Point mutations in a minibinder modelled against a Streptomyces TetR family regulator

An arginine in a loop of the target, a TetR family transcriptional regulator from Streptomyces, faced a cluster of acidic side chains on a 67-residue minibinder. All structures described here, and every verdict on whether a mutation helped, harmed or spared binding, came from calculation rather than experiment.

Target sequence: MAMDKRPRRAPQEADRRRDSGRTRERIISAAVGEFSAHGYSGARVTRIAKAAGVNAQLISYHFDGKAGLYQAVLQRGTSALDPLPAADRPLSDIAADYVRITGRNADITRLLAWEGLGDTPEAGEHTDIDRHGQGRAAFMRGVVDQLRGRQAAGEFPADLDSGHLLFALYAMASAPVLLPQVARQIFGADADRDDFQEAFAQQVARLVEHLATPPAAP

Starting binder sequence: GSKFEGKKGLSLEQLLELAAELVAEYKAQGMSDWAVKNKTMDEIEFHTDDEALLDVVEAVVKKMAAA

In silico complex, binder last:
Amino acid sequence: MAMDKRPRRAPQEADRRRDSGRTRERIISAAVGEFSAHGYSGARVTRIAKAAGVNAQLISYHFDGKAGLYQAVLQRGTSALDPLPAADRPLSDIAADYVRITGRNADITRLLAWEGLGDTPEAGEHTDIDRHGQGRAAFMRGVVDQLRGRQAAGEFPADLDSGHLLFALYAMASAPVLLPQVARQIFGADADRDDFQEAFAQQVARLVEHLATPPAAP
Amino acid sequence: GSKFEGKKGLSLEQLLELAAELVAEYKAQGMSDWAVKNKTMDEIEFHTDDEALLDVVEAVVKKMAAA
């Protein structure tokens, strides 16, 4: 019964899938850097291929060209977000984490800023870009819903709209990445210190502490 | 059908000739200046990976797309 002892196709298929997945990851990682530095219109597939150590044909194979690769990069940014924090964490800790996450993902943060300035594949093309926007919107609605629940539990004043609060927190969290020249104007050379992002995260936490109502005393 | 289809290592003159053909084609399809530039340069990248040539061609294509 030699048929049960032949080389298994599953290991060869798993190896090819694993190798294809590693190649895909190298291309996406290189693309994050390229799109962050140049925007969508300034990005070049040839630079991405060189940085990833692949030929450009593999990019077409994996992503259907620059627009498809851009969509995959946007989707990675969304997938890199942690689940919503447990509701028992202070809002101030969550706000500091937003600062830390945007700093650790500075390239994605810059890429989203390019998108906000309109440097993205043409709007109205029926592409995975519309699906990405829907996925980000669903994520943002989930965060607003958690904030509403926290507000209903008395964690911050009833007159703060949770959607506007989230938008303000996003702006504060991304400022060191998107407005480094303003940081240098305020802080001089201290804006370039390795611990600047963490110091800012701690200050954002303190701002939010002044907004949040502490848990009721026993 | 381009006479450059599949060809690599094109000269600057050949790249600019191809770019002019692509820009005209994409403008005839009604594409925005932004789309014309991006789609043209995406195609040009199949014919060279020389960054200096790509820089020169892109500057010219931006002007052609805006004309």

In the starting model that arginine, target R44, formed salt bridges with E51, D55 and E58 of binder helix 3 and lay against binder L54. Helix 2 of the binder covered the neighbouring surface, where its E45 hydrogen-bonded to target V45 and T46, its D42 paired with target K66, and its W34, K37 and N38 gathered around target S41. Each variant was made from, and compared with, the best design up to that point, termed the incumbent.

(1) A35R, in binder helix 2, sharply reduced predicted binding. The alanine had made no consistent contact with the target, and the arginine variant could not be placed reliably, so the contacts did not explain the loss. The starting design remained the incumbent.

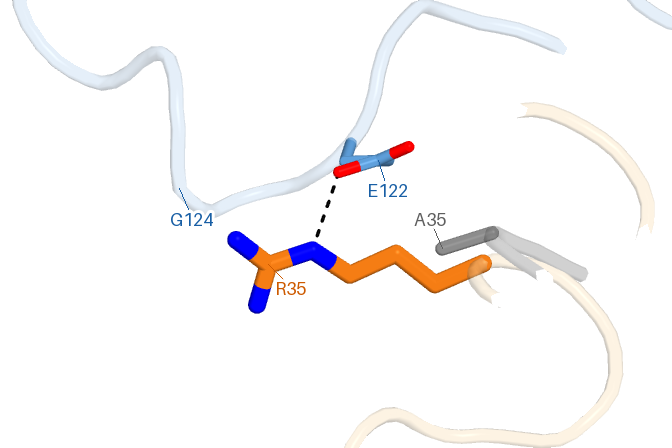
The A35R site near target E122 and G124, with the old side chain in gray, the new one in orange and target residues in blue. In every panel, a dashed line is a polar contact in that particular model; the discussion ignores those that don't recur across predictions.

(2) The paired helix 3 mutations E51S and L54Y were strongly disfavored by the calculation. Binder E51 had formed salt bridges with target R44 and R47, while L54 had rested against R44. The variant had no well-defined binding mode. Serine removed a charge suited to this basic patch, and tyrosine may have been too bulky beside R44, but the two effects could not be separated.

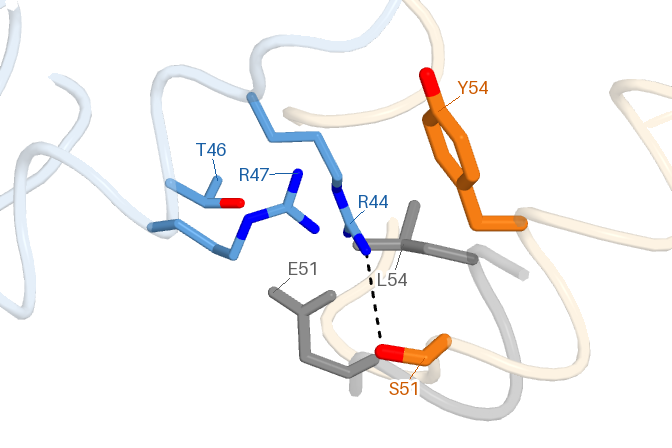
Mutations E51S and L54Y, with target R44, T46 and R47.

(3) With L54M alone, the modelled interaction became weaker. The leucine had lain against target R44, and the position of the methionine variant on the target was uncertain. Both side chains are nonpolar and similar in size, so the branched, less flexible shape of leucine may have mattered. Leucine was retained.

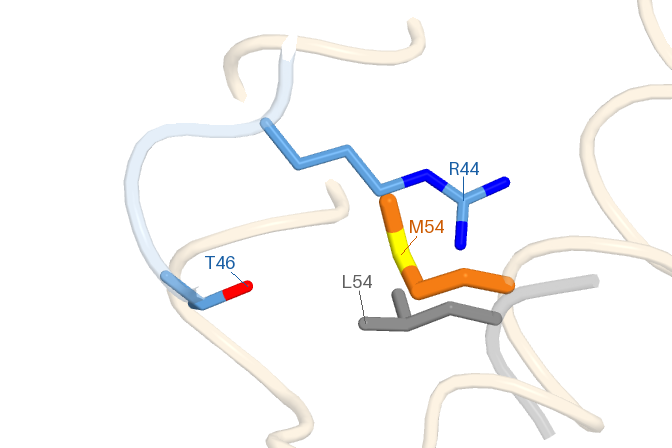
L54M beside target R44 and T46.

(4) Combining A35R with D42W in helix 2 improved predicted binding. Binder D42 had formed a salt bridge with target K66, whereas the tryptophan spread across target V45, I59, G65 and K66. Binder R35, unlike the alanine, reached target E125 and formed an ion pair with it. Nearby, binder W34 exchanged its packing against target Y40, T120 and P121 for contact with D119 and a hydrogen bond to the T120 backbone. Because A35R alone had fared badly, D42W appeared responsible for the turnaround, probably by covering nonpolar surface that aspartate could not. Whether R35 helped in this setting was unresolved. The double mutant became the incumbent.

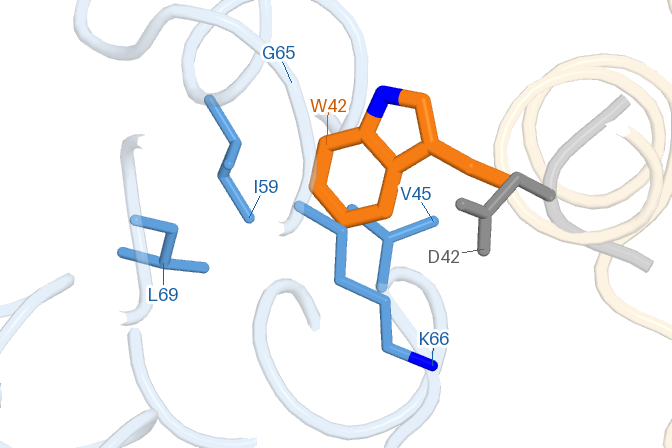
D42W among target V45, I59, G65, K66 and L69.

(5) F46K, late in helix 2, was predicted to diminish binding greatly. In the incumbent, the phenylalanine ring had lain over target V45, A56, Q57 and S60, and no dependable complex emerged with lysine. This uncharged patch presumably offered little to compensate a lysine for losing its surrounding water.

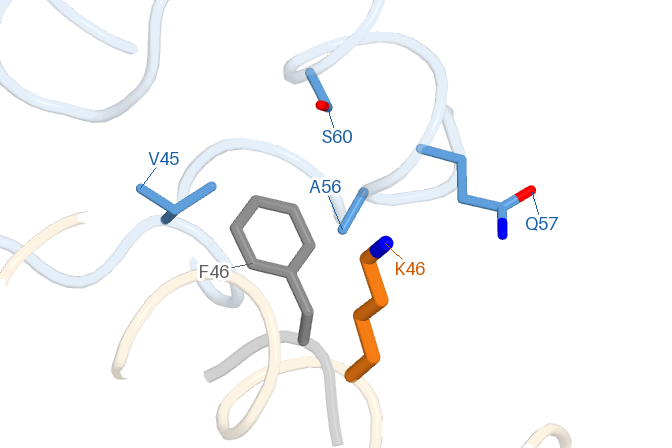
F46K opposite target V45, A56, Q57 and S60.

(6) R35E together with F46K also gave a much weaker modelled interaction than the incumbent. Binder E35 still touched target E125, but the salt bridge had given way to a like-charge approach to E122 and E125. Binder K46 only grazed target A56, Q57 and S60, which the phenylalanine had covered. Repulsion at position 35 was plausible, although F46K had been enough for a large loss on its own. Neither mutation was kept.

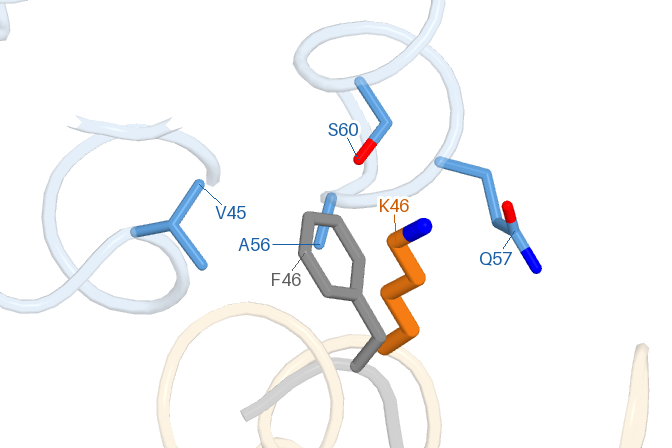
The F46K mutation of the double variant, with target V45, A56, Q57 and S60.

(7) The calculation strongly disfavored E58Y in helix 3. The glutamate had been salt-bridged to target R44, and the tyrosine variant could not be positioned with confidence. Either the missing charge or the added aromatic bulk could have been responsible.

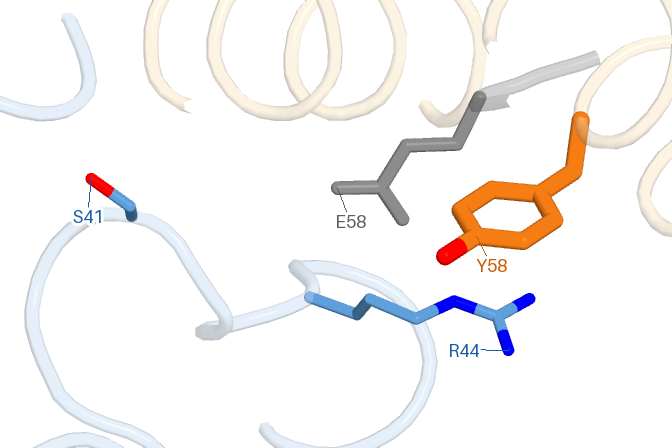
E58Y near target S41 and R44.

(8) E58D left predicted binding essentially unchanged. Shorter by one methylene group, the aspartate scarcely reached target R44, and hydrogen bonds from binder K37 and N38 to target S41 were also lost. A direct salt bridge from position 58 therefore seemed dispensable, suggesting that tyrosine had suffered from its size or from removing negative charge near the arginine. The incumbent kept E58.

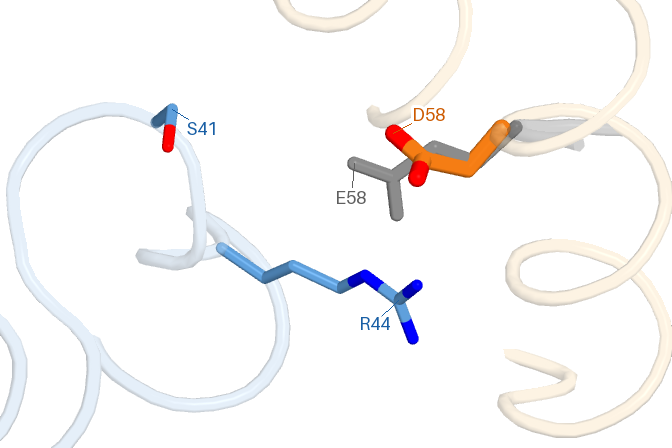
E58D shown with target S41 and R44.

(9) Predicted binding was greatly reduced by D55E, also in helix 3. The aspartate had paired with target R44, and no reliable arrangement was found for the glutamate variant. Since the charge was conserved, the pairing probably depended on side-chain length and geometry.

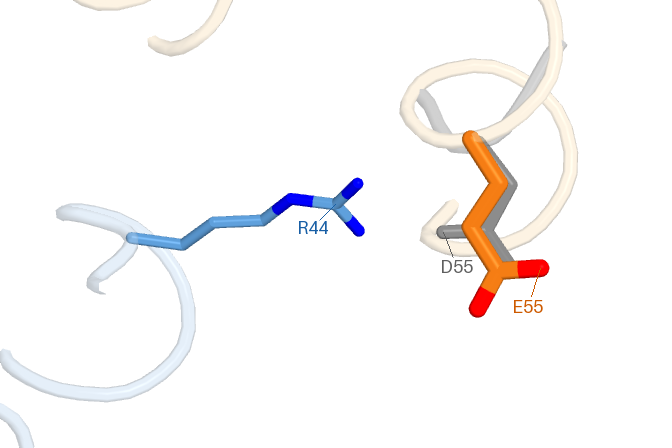
D55E and target R44, with the variant superimposed on the earlier design's pose.

(10) F46I made the modelled interaction far weaker. The phenylalanine had contacted target V45, A56, Q57 and S60, but the isoleucine variant had no trustworthy placement. Nonpolar character alone was apparently insufficient. Isoleucine branches at the β-carbon, close to the backbone, and that shape may have fitted the helix or the target surface poorly.

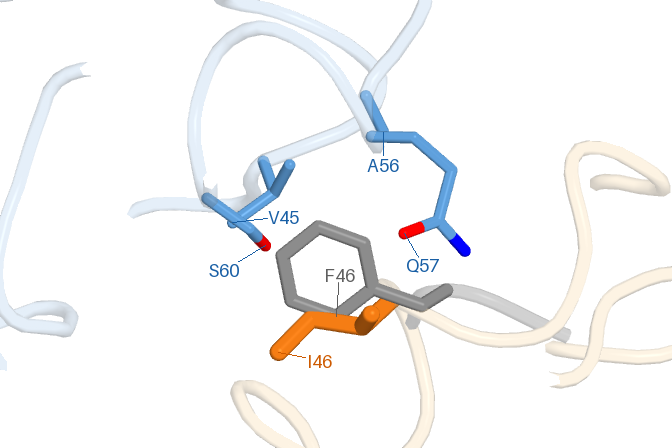
F46I facing target V45, A56, Q57 and S60.

(11) E51N was predicted to diminish binding severely. In the incumbent, binder E51 had bridged target R44 and R47 and hydrogen-bonded to T46, while the variant's binding mode was unresolved. Asparagine, shorter and neutral, cannot form salt bridges. Together with variant 2, which had also removed this carboxylate, the result suggested a need for negative charge here.

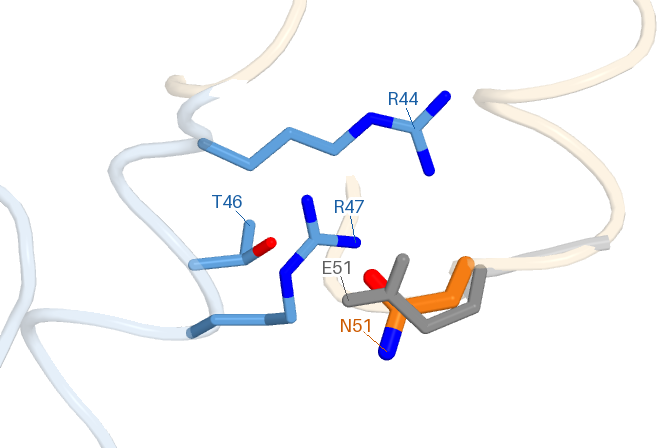
E51N overlaid on the earlier design's pose, with target R44, T46 and R47.

(12) The combination of W42N and D49N was heavily disfavored by the calculation. Binder W42 had covered target V45, I59, G65 and K66, and D49, in the loop between helices 2 and 3, had touched target T46. The resulting complex was too uncertain to interpret. Loss of the broad indole surface was a plausible cause, but neither mutation was examined alone.

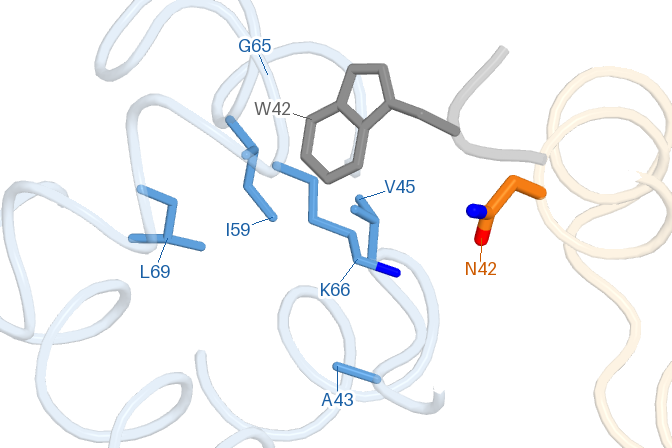
W42N with target A43, V45, I59, G65, K66 and L69.

(13) For N38A, in helix 2, predicted binding fell steeply. The asparagine had sat against target Y40 and S41 and hydrogen-bonded to S41. No convincing complex was obtained with alanine, perhaps because its methyl group offered neither the reach nor the polarity of the amide. Variant 4 remained the incumbent.

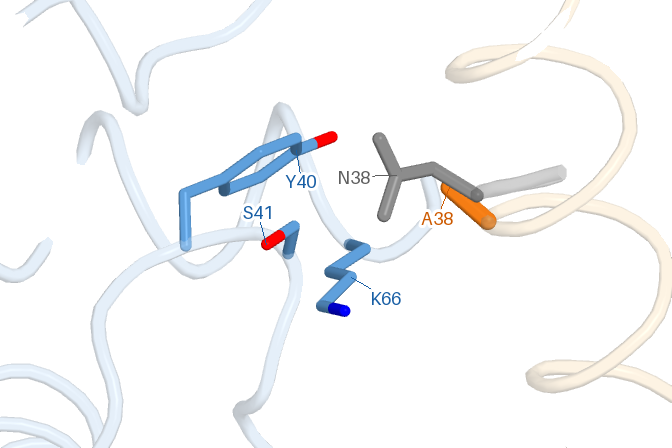
N38A alongside target Y40, S41 and K66.

(14) W34S, near the start of helix 2, was predicted to boost binding. The tryptophan had contacted target S41, D119 and E122 and hydrogen-bonded to the T120 backbone, whereas serine merely brushed E122. Further along the helix, binder E45 gained packing and hydrogen bonds with target T46, while binder N38 lost its packing against target Y40 and S41, and binder F46 no longer lay against target V45. Removing the bulky ring may have let the helix settle more favorably, although the serine's own contacts did not explain the gain. This variant became the incumbent.

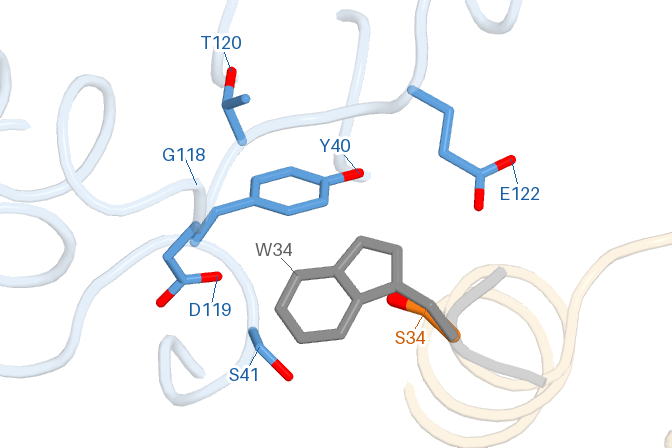
W34S with target Y40, S41, G118, D119, T120 and E122.

(15) With F46L, the modelled interaction grew stronger. The phenylalanine had touched target A56, Q57 and S60. Leucine kept the contacts with A56 and Q57, and a backbone hydrogen bond now linked it to Q57. Binder W42 extended onto target S60 and L69, and binder N38 came against target K66. Leucine, uncharged unlike lysine and without the β-branch of isoleucine, may have preserved the nonpolar contact while leaving more room for the tryptophan. The mutation was adopted.

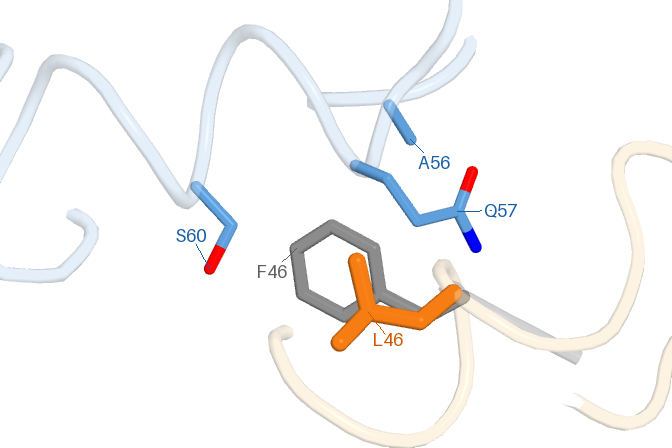
F46L next to target A56, Q57 and S60.

Variant 15 was the best design overall, carrying W34S, A35R, D42W and F46L. Its predicted binding was greatly improved over that of the starting design, and its interface was modelled with confidence.

Final binder sequence: GSKFEGKKGLSLEQLLELAAELVAEYKAQGMSDSRVKNKTMWEIELHTDDEALLDVVEAVVKKMAAA

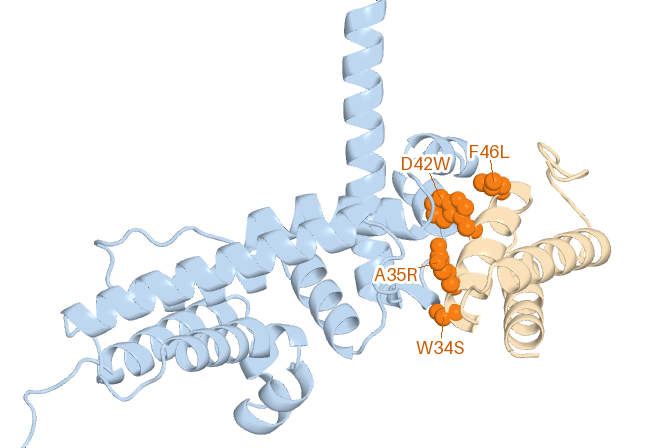
The whole final complex, with the target in pale blue, the binder in pale orange and the side chains that differ from the start as orange spheres.

Taken together, the predictions favored a binder that met the target's arginines with acidic side chains and the adjacent uncharged surface with nonpolar ones. On helix 3 this meant glutamate at 51 for target R44 and R47, with aspartate at 55 and leucine at 54 against R44. Position 58 accepted either acid, but not tyrosine. Neutralizing position 51 was disfavored, as were the seemingly conservative D55E and L54M.

On helix 2, the predictions favored tryptophan at 42, over target V45, I59, S60, G65, K66 and L69, and leucine at 46, against target A56 and Q57. Asparagine was preferred to alanine at 38, and in the final model it hydrogen-bonded to target K66. Binder E45 engaged the backbone of target V45 and T46 but was never varied, and arginine at 35, beside target E125, was favored only in company with W42. Serine was preferred to the bulky tryptophan at 34, and the calculations argued against lysine or the β-branched isoleucine at 46.